# Substitutions in an antibody Fv modelled against UPF0342 protein GCM10011391_23900

The target is the UPF0342 protein GCM10011391_23900 from Bacilli, or possibly one domain of it.

Target sequence: MANLYDIAYSLEKAIRESNEYGALKTAHEAIEKDESAKQLFDSFRELQMSLQQKQMQGEQLSEDEANQANQQFQLVQQHPTISKLLVAEQHMSTVLSDVNKIIAQPLEELYTAADDNSVN

Starting heavy (HC) and light (LC) chains, each numbered sequentially: VH: QVQLVQSGAEVKKPGSSVKVSCKASGGIFSNLTISWVRQAPGQGLEWMGGIIPIDGTTNYAQKFQGRVTITADESTSTAYMELSSLRSEDTAVYYCARLFYFGLVKGFFDVWGQGTMVTVSS VL: QSVLTQPPSVSGAPGQRVTISCTGGNSYLGFGGSIHWYQQLPGAAPKLLIYGGSVRQSGVPDRFSGSQSGTSASLAITGLQADDEADYYCQSGDGSGRTQFFGGGTQLTVL

Here is the predicted structure of the unmutated complex.
């Protein structure tokens, strides 16, 4: 039986060598070289974390907070460097989701058999 | 602000194709993710597919794989959806919509076109 | 393959509170996908109400609220008004980012 951790480290290496990871790394480096992009991106990331924390705690956003979030989303998607990072994150997220789905398949089969609504 | 304006209504015969356009303004077109969503009369919303214009990446719903082609023209800031081998069941309103996607929040459609009615009849 | 389940209809009197449920979003390694909510008035294109489970889009009244726990989400409408009579859809992605899917829709009737 294969050593599970050796296989996991091989997967880590494959991810580091992937085109998706390389594109994401390049996009992060581009932001780090642009001080205004870095400041906007850091603010955007802090906002994402704050929104997630409020959701987990069941807190409501004020109208001012919601307007601020919507304004930051507009700024970020209009920024050529940051919006390119968002595309790279989307591609990397797809890869990680594919890998996770493969890894989780034995558990998915175990826990979803009773909830399967498919006639397949 | 991003705005999406679609081409006008079409009447088509079974077996033919339709190509609906979606012109974007107010954003960096190459970085938008544009999806197509249809709605048959009295039915719910059905995602068909989408495109990221900067690199041409497309994704299609399994139901439409092989019949739908989504393209983008950066020079005119226009996305297109072509549906082939039309059947009467393809009669629907076709919407284009911008998918805003970021890490912690998996994509949502914040901007919608006005819709294009496609009627397939003999 | 993922299916979002919504009740086909809900109703309420003016001034009351209604909720619309959405269950069955994507889950892997403890991460669920965000549920987003749309209003479709008769004859109109859908309009984003809530994204990220609970964030209200600009211009949406605060009597609309959303909550999400895992793959279950709820849209609440308080102070129900006649012009809230519409179809409401939830939406999520498949976790990979490749595909999107909508719930079957909920018809809200204001009695």
């Amino acid at each position: 039986m294969a050593n599970l951790y050796d296989i996991a480290y091989s997967l880590e290496k494959a991810i580091r060598e992937s085109n998706e990871y390389g594109a994401l790394k390049t996009a992060h480096e581009a932001i780090e070289k642009d001080e205004s992009a870095k400041q906007l991106f850091d603010s955007f990331r802090e906002l994402q974390m704050s929104l997630q924390q409020k959701q987990m705690q069941g807190e409501q956003l004020s109208e001012d907070e919601a307007n601020q979030a919507n304004q930051q989303f507009q700024l970020v998607q209009q920024h050529p460097t940051i919006s390119k990072l968002l595309v790279a994150e989307q591609h990397m997220s797809t890869v990680l989701s594919d890998v996770n789905k493969i890894i989780a398949q034995p558990l998915e089969e175990l826990y979803t058999a009773a909830d399967d609504n498919s006639v397949n | 602000q991003v705005q999406l304006v679609q081409s006008g209504a079409e009447v088509k015969k079974p077996g033919s194709s339709v190509k609906v356009s979606c012109k974007a303004s107010g954003g960096i077109f190459s970085n938008l993710t544009i999806s197509w969503v249809r709605q048959a009369p009295g039915q719910g919303l059905e995602w068909m597919g989408g495109i990221i214009p900067i690199d041409g990446t497309t994704n299609y719903a399994q139901k439409f794989q092989g019949r739908v082609t989504i393209t983008a023209d950066e020079s005119t800031s226009t996305a297109y959806m072509e549906l082939s081998s039309l059947r009467s069941e393809d009669t629907a309103v076709y919407y284009c919509a911008r998918l805003f996607y970021f890490g912690l929040v998996k994509g949502f459609f914040d901007v919608w076109g006005q819709g294009t009615m496609v009627t397939v009849s003999s | 393959q993922s299916v979002l389940t919504q009740p086909p209809s809900v109703s309420g009197a003016p001034g009351q509170r209604v909720t619309i449920s959405c269950t069955g979003g994507n889950s892997y390694l403890g991460f669920g996908g965000s549920i987003h909510w749309y209003q479709q008035l008769p004859g109109a294109a859908p309009k984003l109400l809530i994204y990220g489970g609970s964030v209200r889009q600009s211009g949406v009244p605060d009597r609309f609220s959303g909550s999400q726990s895992g793959t279950s989400a709820s849209l609440a409408i308080t102070g129900l008004q006649a012009d809230d009579e519409a179809d409401y859809y939830c939406q999520s992605g498949d976790g990979s980012g490749r595909t999107q899917f909508f719930g079957g829709g909920t018809q809200l009737t204001v009695l």

All structures and effects on binding described here come from computational prediction, not from laboratory measurement.

## Round 1: HC D55→K and LC G95→L

HC D55, in CDR-H2, hydrogen-bonds to target H91, and the backbone of LC G95, in CDR-L3, hydrogen-bonds to target S97. Relative to the starting design, predicted binding deteriorates sharply, so the start remains the current lead.

The variant cannot be placed reliably on the target, leaving its contacts unknown. Lysine cannot accept a hydrogen bond as aspartate does, and leucine may crowd a close backbone approach. Either could explain the loss.

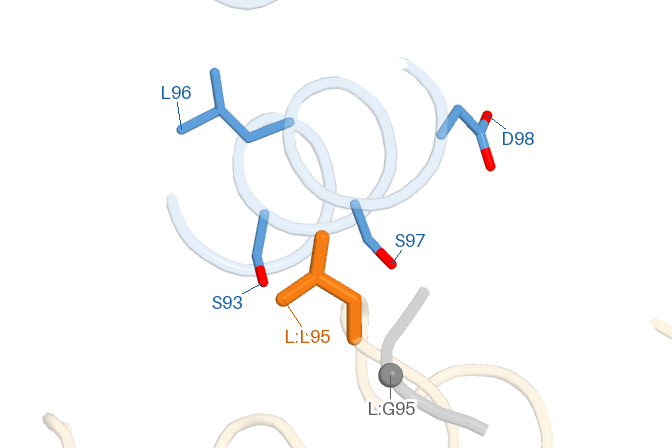
LC G95→L, laid onto the earlier design's pose near target S93, L96, S97 and D98, with the old side chain gray, the new one orange and target residues blue. These views use one predicted model apiece and draw its polar contacts as dashes; the description keeps to bonds found in a majority of the models.

## Round 2: HC I52→V and LC Y51→W

HC I52, in CDR-H2, rests against target V87. Framework residue LC Y51 hydrogen-bonds to target N70 and lies against F73. Versus the current lead, the variant is predicted to bind about equally well, and it is not kept.

HC V52 only grazes target V87 and H91, while HC I54 gains contact with target K84. LC W51 keeps the bond to target N70 and trades F73 for A69. LC L29 and S58 lose their contacts. These conservative substitutions seem to redistribute contact without net benefit.

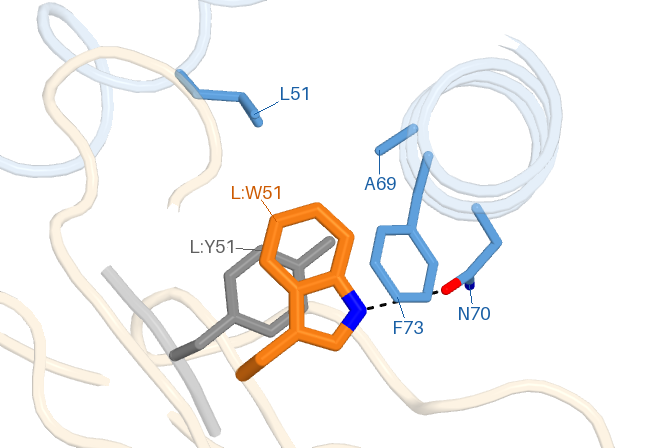
LC Y51→W beside target L51, A69, N70 and F73.

## Round 3: HC G103→Y and LC V55→E

HC G103, in CDR-H3, brushes target Q48 and E89, while LC V55, in CDR-L2, sits against target L51 and L61. The variant is expected to bind about as well as the current lead, which stays in place.

Despite its size, HC Y103 makes only glancing contact. LC E55 retains both leucine contacts and hydrogen-bonds to the backbone of target L61. LC R56 gains a bond to target Q60, but LC Y51 loses its bond to target N70, so gains and losses may cancel.

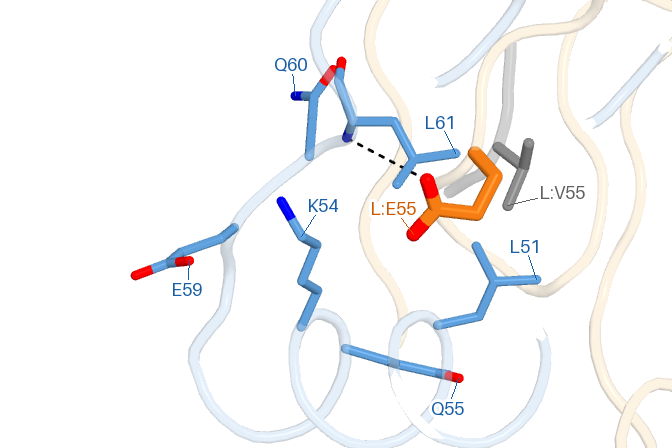
LC V55→E beside target L51, K54, Q55, E59, Q60 and L61.

## Round 4: HC R98→D and HC Y101→G

Both positions lie in CDR-H3, where HC R98 hydrogen-bonds to target Q77 and HC Y101 leans on target Q90. With these substitutions, the binder is predicted to bind less strongly, and the current lead stands.

No dependable model of the complex emerges. Aspartate reverses the charge and shortens the reach of arginine, while glycine removes the ring and may loosen the loop. Their effects cannot be separated.

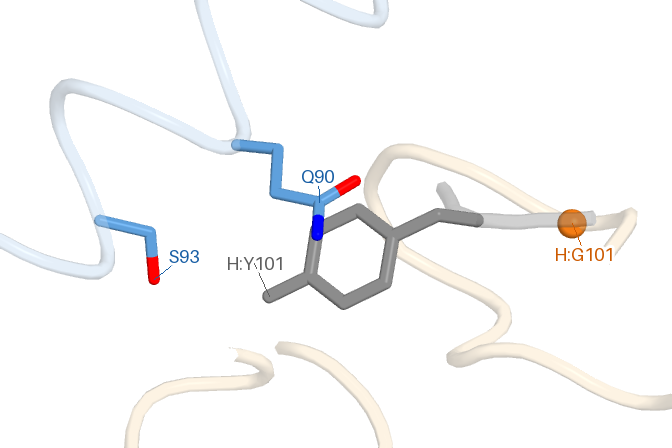
HC Y101→G near target Q90 and S93.

## Round 5: HC G26→R and LC S96→D

HC G26, in CDR-H1, lightly contacts target Q78. LC S96, in CDR-L3, hydrogen-bonds through its backbone to target T94 and S97. When both substitutions are made, predicted binding goes down, and neither is retained.

The binding geometry is uncertain. Aspartate may be unwelcome near acidic target D98, or this close-fitting turn may prefer a small, neutral residue. Replacing the HC glycine could also distort CDR-H1.

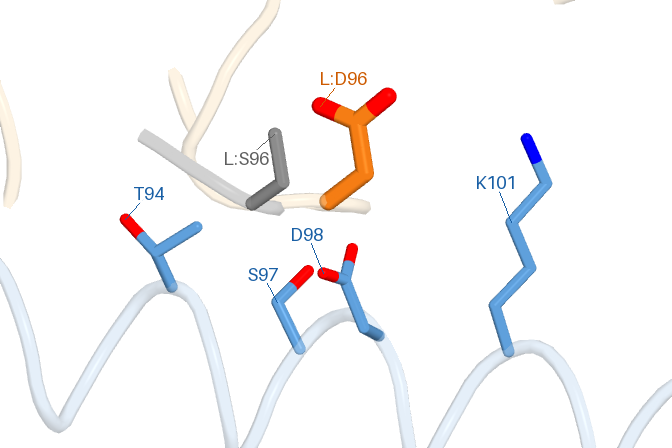
LC S96→D near target T94, S97, D98 and K101.

## Round 6: HC I28→L and HC F100→R

HC I28, in CDR-H1, contacts target P80, and HC F100, in CDR-H3, lies against target F73 and Q77. Here the pair lowers predicted binding substantially, and the current lead is unchanged.

The prediction settles on no trustworthy arrangement. Arginine is the likelier cause, since it puts a charge where a nonpolar ring meets another ring, but the milder leucine substitution is not tested alone.

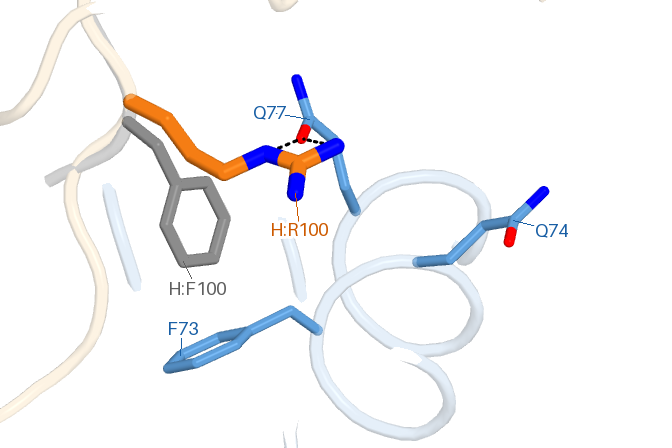
HC F100→R near target F73, Q74 and Q77.

## Round 7: HC Y101→D and LC R56→K

HC Y101 rests on target Q90, while LC R56, in CDR-L2, skims target Q60, A66 and N70. Relative to the current lead, computed binding deteriorates, and the pair is dropped.

The variant's placement is again too doubtful to interpret. Lysine preserves the charge at a lightly engaged position, so suspicion falls more on the loss of tyrosine's broad face, which round 4 also removes.

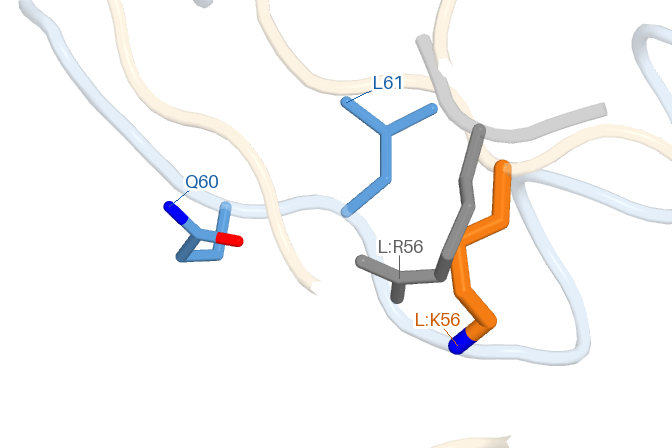
LC R56→K near target Q60 and L61.

## Round 8: HC N31→Q and HC Y101→V

HC N31, in CDR-H1, sits against target S83 and hydrogen-bonds to it, and HC Y101 contacts target Q90. Versus the current lead, this variant is predicted to bind worse and is set aside.

Its contacts cannot be assigned with confidence. Glutamine may overshoot the bond to target S83. Glycine, aspartate and valine at HC 101 all appear in poorer variants, suggesting that the ring matters, although each comes with a second substitution.

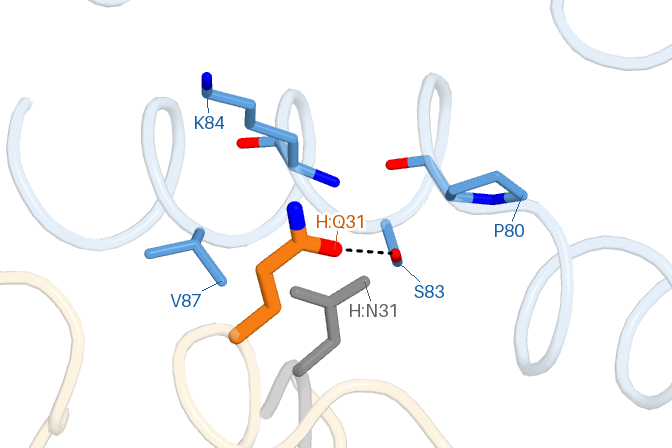
HC N31→Q near target P80, S83, K84 and V87.

## Round 9: LC S34→P and LC Q57→L

LC S34, in CDR-L1, has no persistent target contact, and LC Q57, in CDR-L2, only grazes target N70. The variant is expected to bind more tightly than the starting design and becomes the current lead.

LC L57 lies against target F73, and LC P34 brushes target Q55. HC I52 gains contact with target H91, HC F102 reaches target V76, and the HC L104 backbone bonds to target Q48, while LC L29 and S58 lose contacts. Leucine plausibly suits the aromatic surface, and proline may stiffen its loop, but neither can be credited alone.

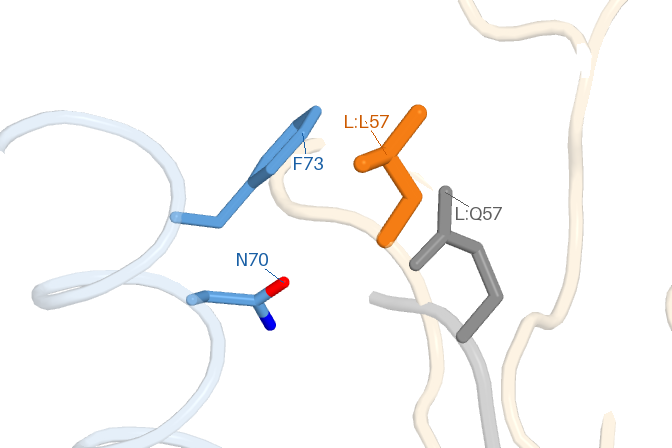
LC Q57→L beside target N70 and F73.

## Round 10: HC F100→Y and LC L57→Y

In the current lead, HC F100 nestles among target F73, V76, Q77 and L86, and LC L57 also contacts target F73. With tyrosine at both positions, the binder is predicted to bind less strongly, so neither is adopted.

HC Y100 keeps target F73 and Q77 but loses V76 and L86. LC Y57 leaves target F73 and merely skims N70 and Q74. A new bond from HC T33 to target Q90 apparently does not compensate. As with arginine in round 6, added polarity at HC 100 may fit this largely hydrophobic patch poorly.

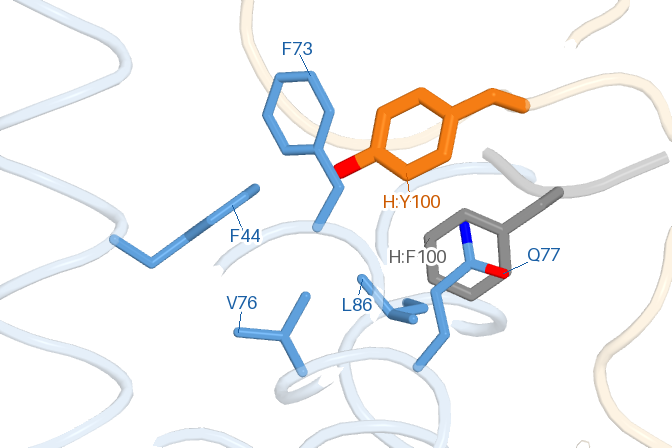
HC F100→Y among target F44, F73, V76, Q77 and L86.

## Round 11: HC T33→Q and HC G103→V

HC T33, in CDR-H1, makes no lasting contact, and HC G103 lightly touches target F44, R45, Q48 and L86. When both are replaced, predicted binding goes up, and the variant becomes the current lead.

HC Q33 hydrogen-bonds to target Q90, and HC V103 rests against target E89. HC F100 gains target F44, while HC F102 shifts from target F73 and V76 toward F41 and R45. Glutamine's reach may secure the polar contact, and compact valine may settle where tyrosine only grazes in round 3. Their separate contributions are unknown.

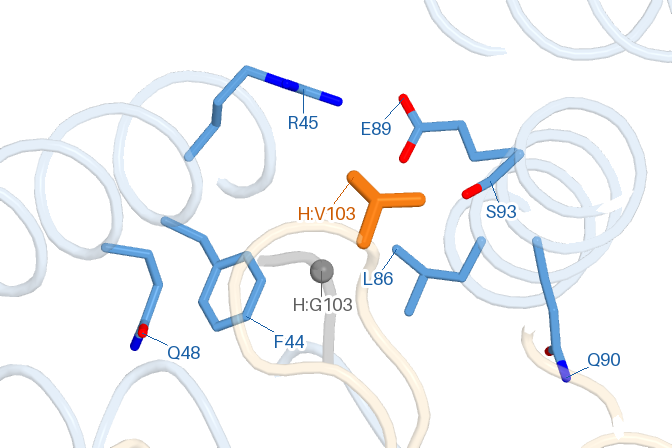
HC G103→V beside target F44, R45, Q48, L86, E89, Q90 and S93.

## Round 12: LC S54→Q and LC S96→M

LC S54, in CDR-L2, hydrogen-bonds to target Q55 through both backbone and side chain. The LC S96 backbone bonds to target T94. Here the pair lowers predicted binding markedly, and the current lead is retained.

LC Q54 bonds instead to the backbone of target E59 and L61, and LC M96 lies against target S93, L96 and S97. Both serines' hydrogen bonds disappear, as do those from HC Q33 to target Q90 and LC Y51 to target Q48. The longer side chains may displace the binder, so that new contacts cost existing ones.

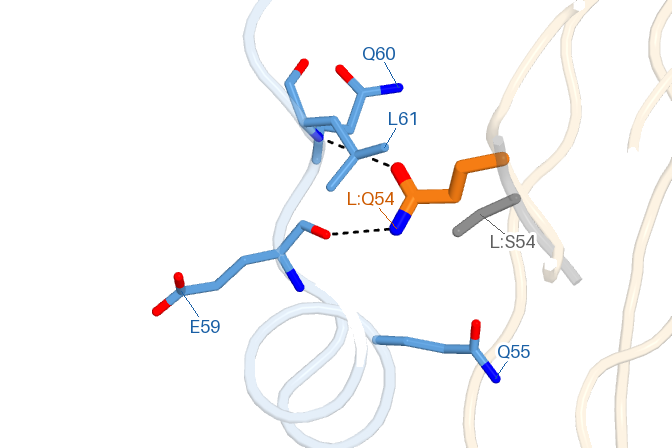
LC S54→Q beside target Q55, E59, Q60 and L61.

## Round 13: HC I54→T and HC F102→V

HC I54, in CDR-H2, contacts target K84, and HC F102 spans target F41, F44, R45, Q48 and L86. Relative to the current lead, predicted binding deteriorates, and the pair is discarded.

HC T54 only brushes target V87, and HC V102 retains just target F44. HC F100 also loses target F44 and V76. Despite new LC bonds to target Q55 and Q60, both substitutions give up surface without forming hydrogen bonds of their own, which probably contributes to the decline.

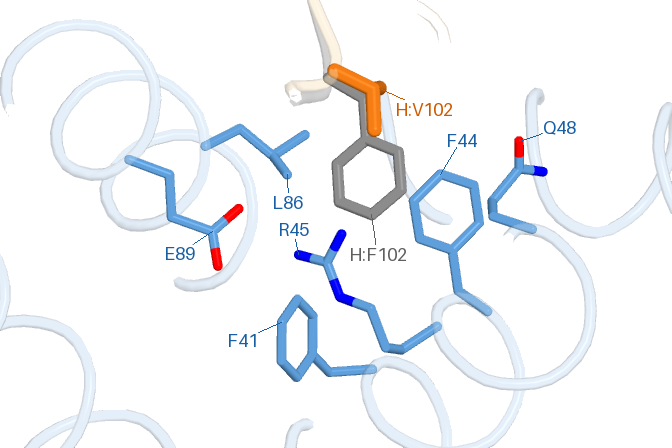
HC F102→V beside target F41, F44, R45, Q48, L86 and E89.

## Round 14: HC F102→N and HC L104→Y

HC F102 covers the patch around target F44 and Q48, and its CDR-H3 neighbor HC L104 contacts target Q48 and M49. Versus the current lead, this variant is predicted to bind better and takes its place.

HC N102 stays against target F44 and Q48 and hydrogen-bonds to Q48, as valine's side chain cannot. HC Y104 extends along target R45, Q48, M49 and Q52, bonding to R45 and, through its backbone, to Q52. LC Y51 loses its bond to target Q48. The pair seems to suit this partly polar helix face, although tyrosine could be masking a cost of asparagine.

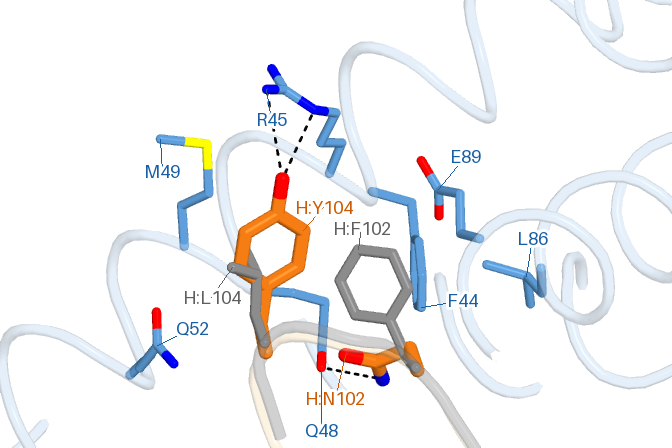
HC F102→N and HC L104→Y beside target F44, R45, Q48, M49, Q52, L86 and E89.

## The best design

The round 14 variant is the best overall, with a confidently modelled interface and far better predicted binding than the start. It carries LC S34→P and Q57→L together with HC T33→Q, F102→N, G103→V and L104→Y.

Final sequences: VH: QVQLVQSGAEVKKPGSSVKVSCKASGGIFSNLQISWVRQAPGQGLEWMGGIIPIDGTTNYAQKFQGRVTITADESTSTAYMELSSLRSEDTAVYYCARLFYNVYVKGFFDVWGQGTMVTVSS VL: QSVLTQPPSVSGAPGQRVTISCTGGNSYLGFGGPIHWYQQLPGAAPKLLIYGGSVRLSGVPDRFSGSQSGTSASLAITGLQADDEADYYCQSGDGSGRTQFFGGGTQLTVL

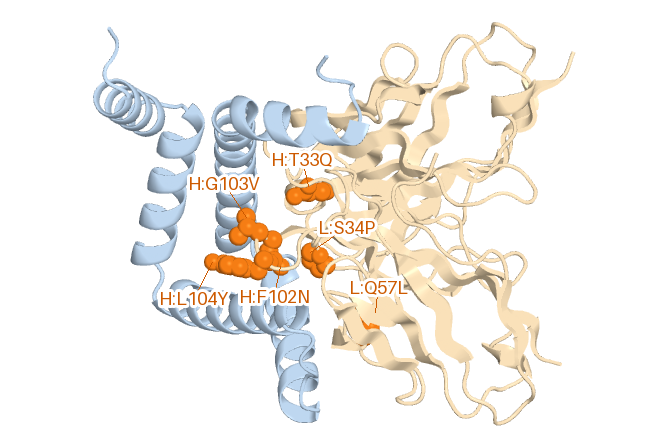
The whole final complex, with the target pale blue, the binder pale orange and side chains that differ from the start shown as orange spheres.

## What the predictions favor

Because substitutions come in pairs, preferences at single positions remain inferences. The predictions favor a CDR-H3 that matches both the nonpolar and polar parts of the target's helices. Phenylalanine at HC 100 fills the patch of target F44, F73, V76 and L86, with arginine at HC 98 bonding to target Q77. Tyrosine at HC 101 covers target Q90, and valine at HC 103 meets target E89. Asparagine at HC 102 with tyrosine at HC 104 combines surface contact with hydrogen bonds to target R45, Q48 and Q52.

Around this core, HC N31 meets target S83, HC I52 and I54 cover target V87, and HC Q33 and D55 bond to target Q90 and H91. LC R98 forms a salt bridge with target D98. The favored light chain keeps serines at 54 and 96 and pairs P34 with L57, although the leucine's contact with target F73 does not persist in the final model.

The predictions argue against added polarity at HC 100, losing the ring at HC 101, reversing the charge at HC 55 or 98, shrinking HC 54 and 102 without compensating bonds, and enlarging LC 54, 95 or 96.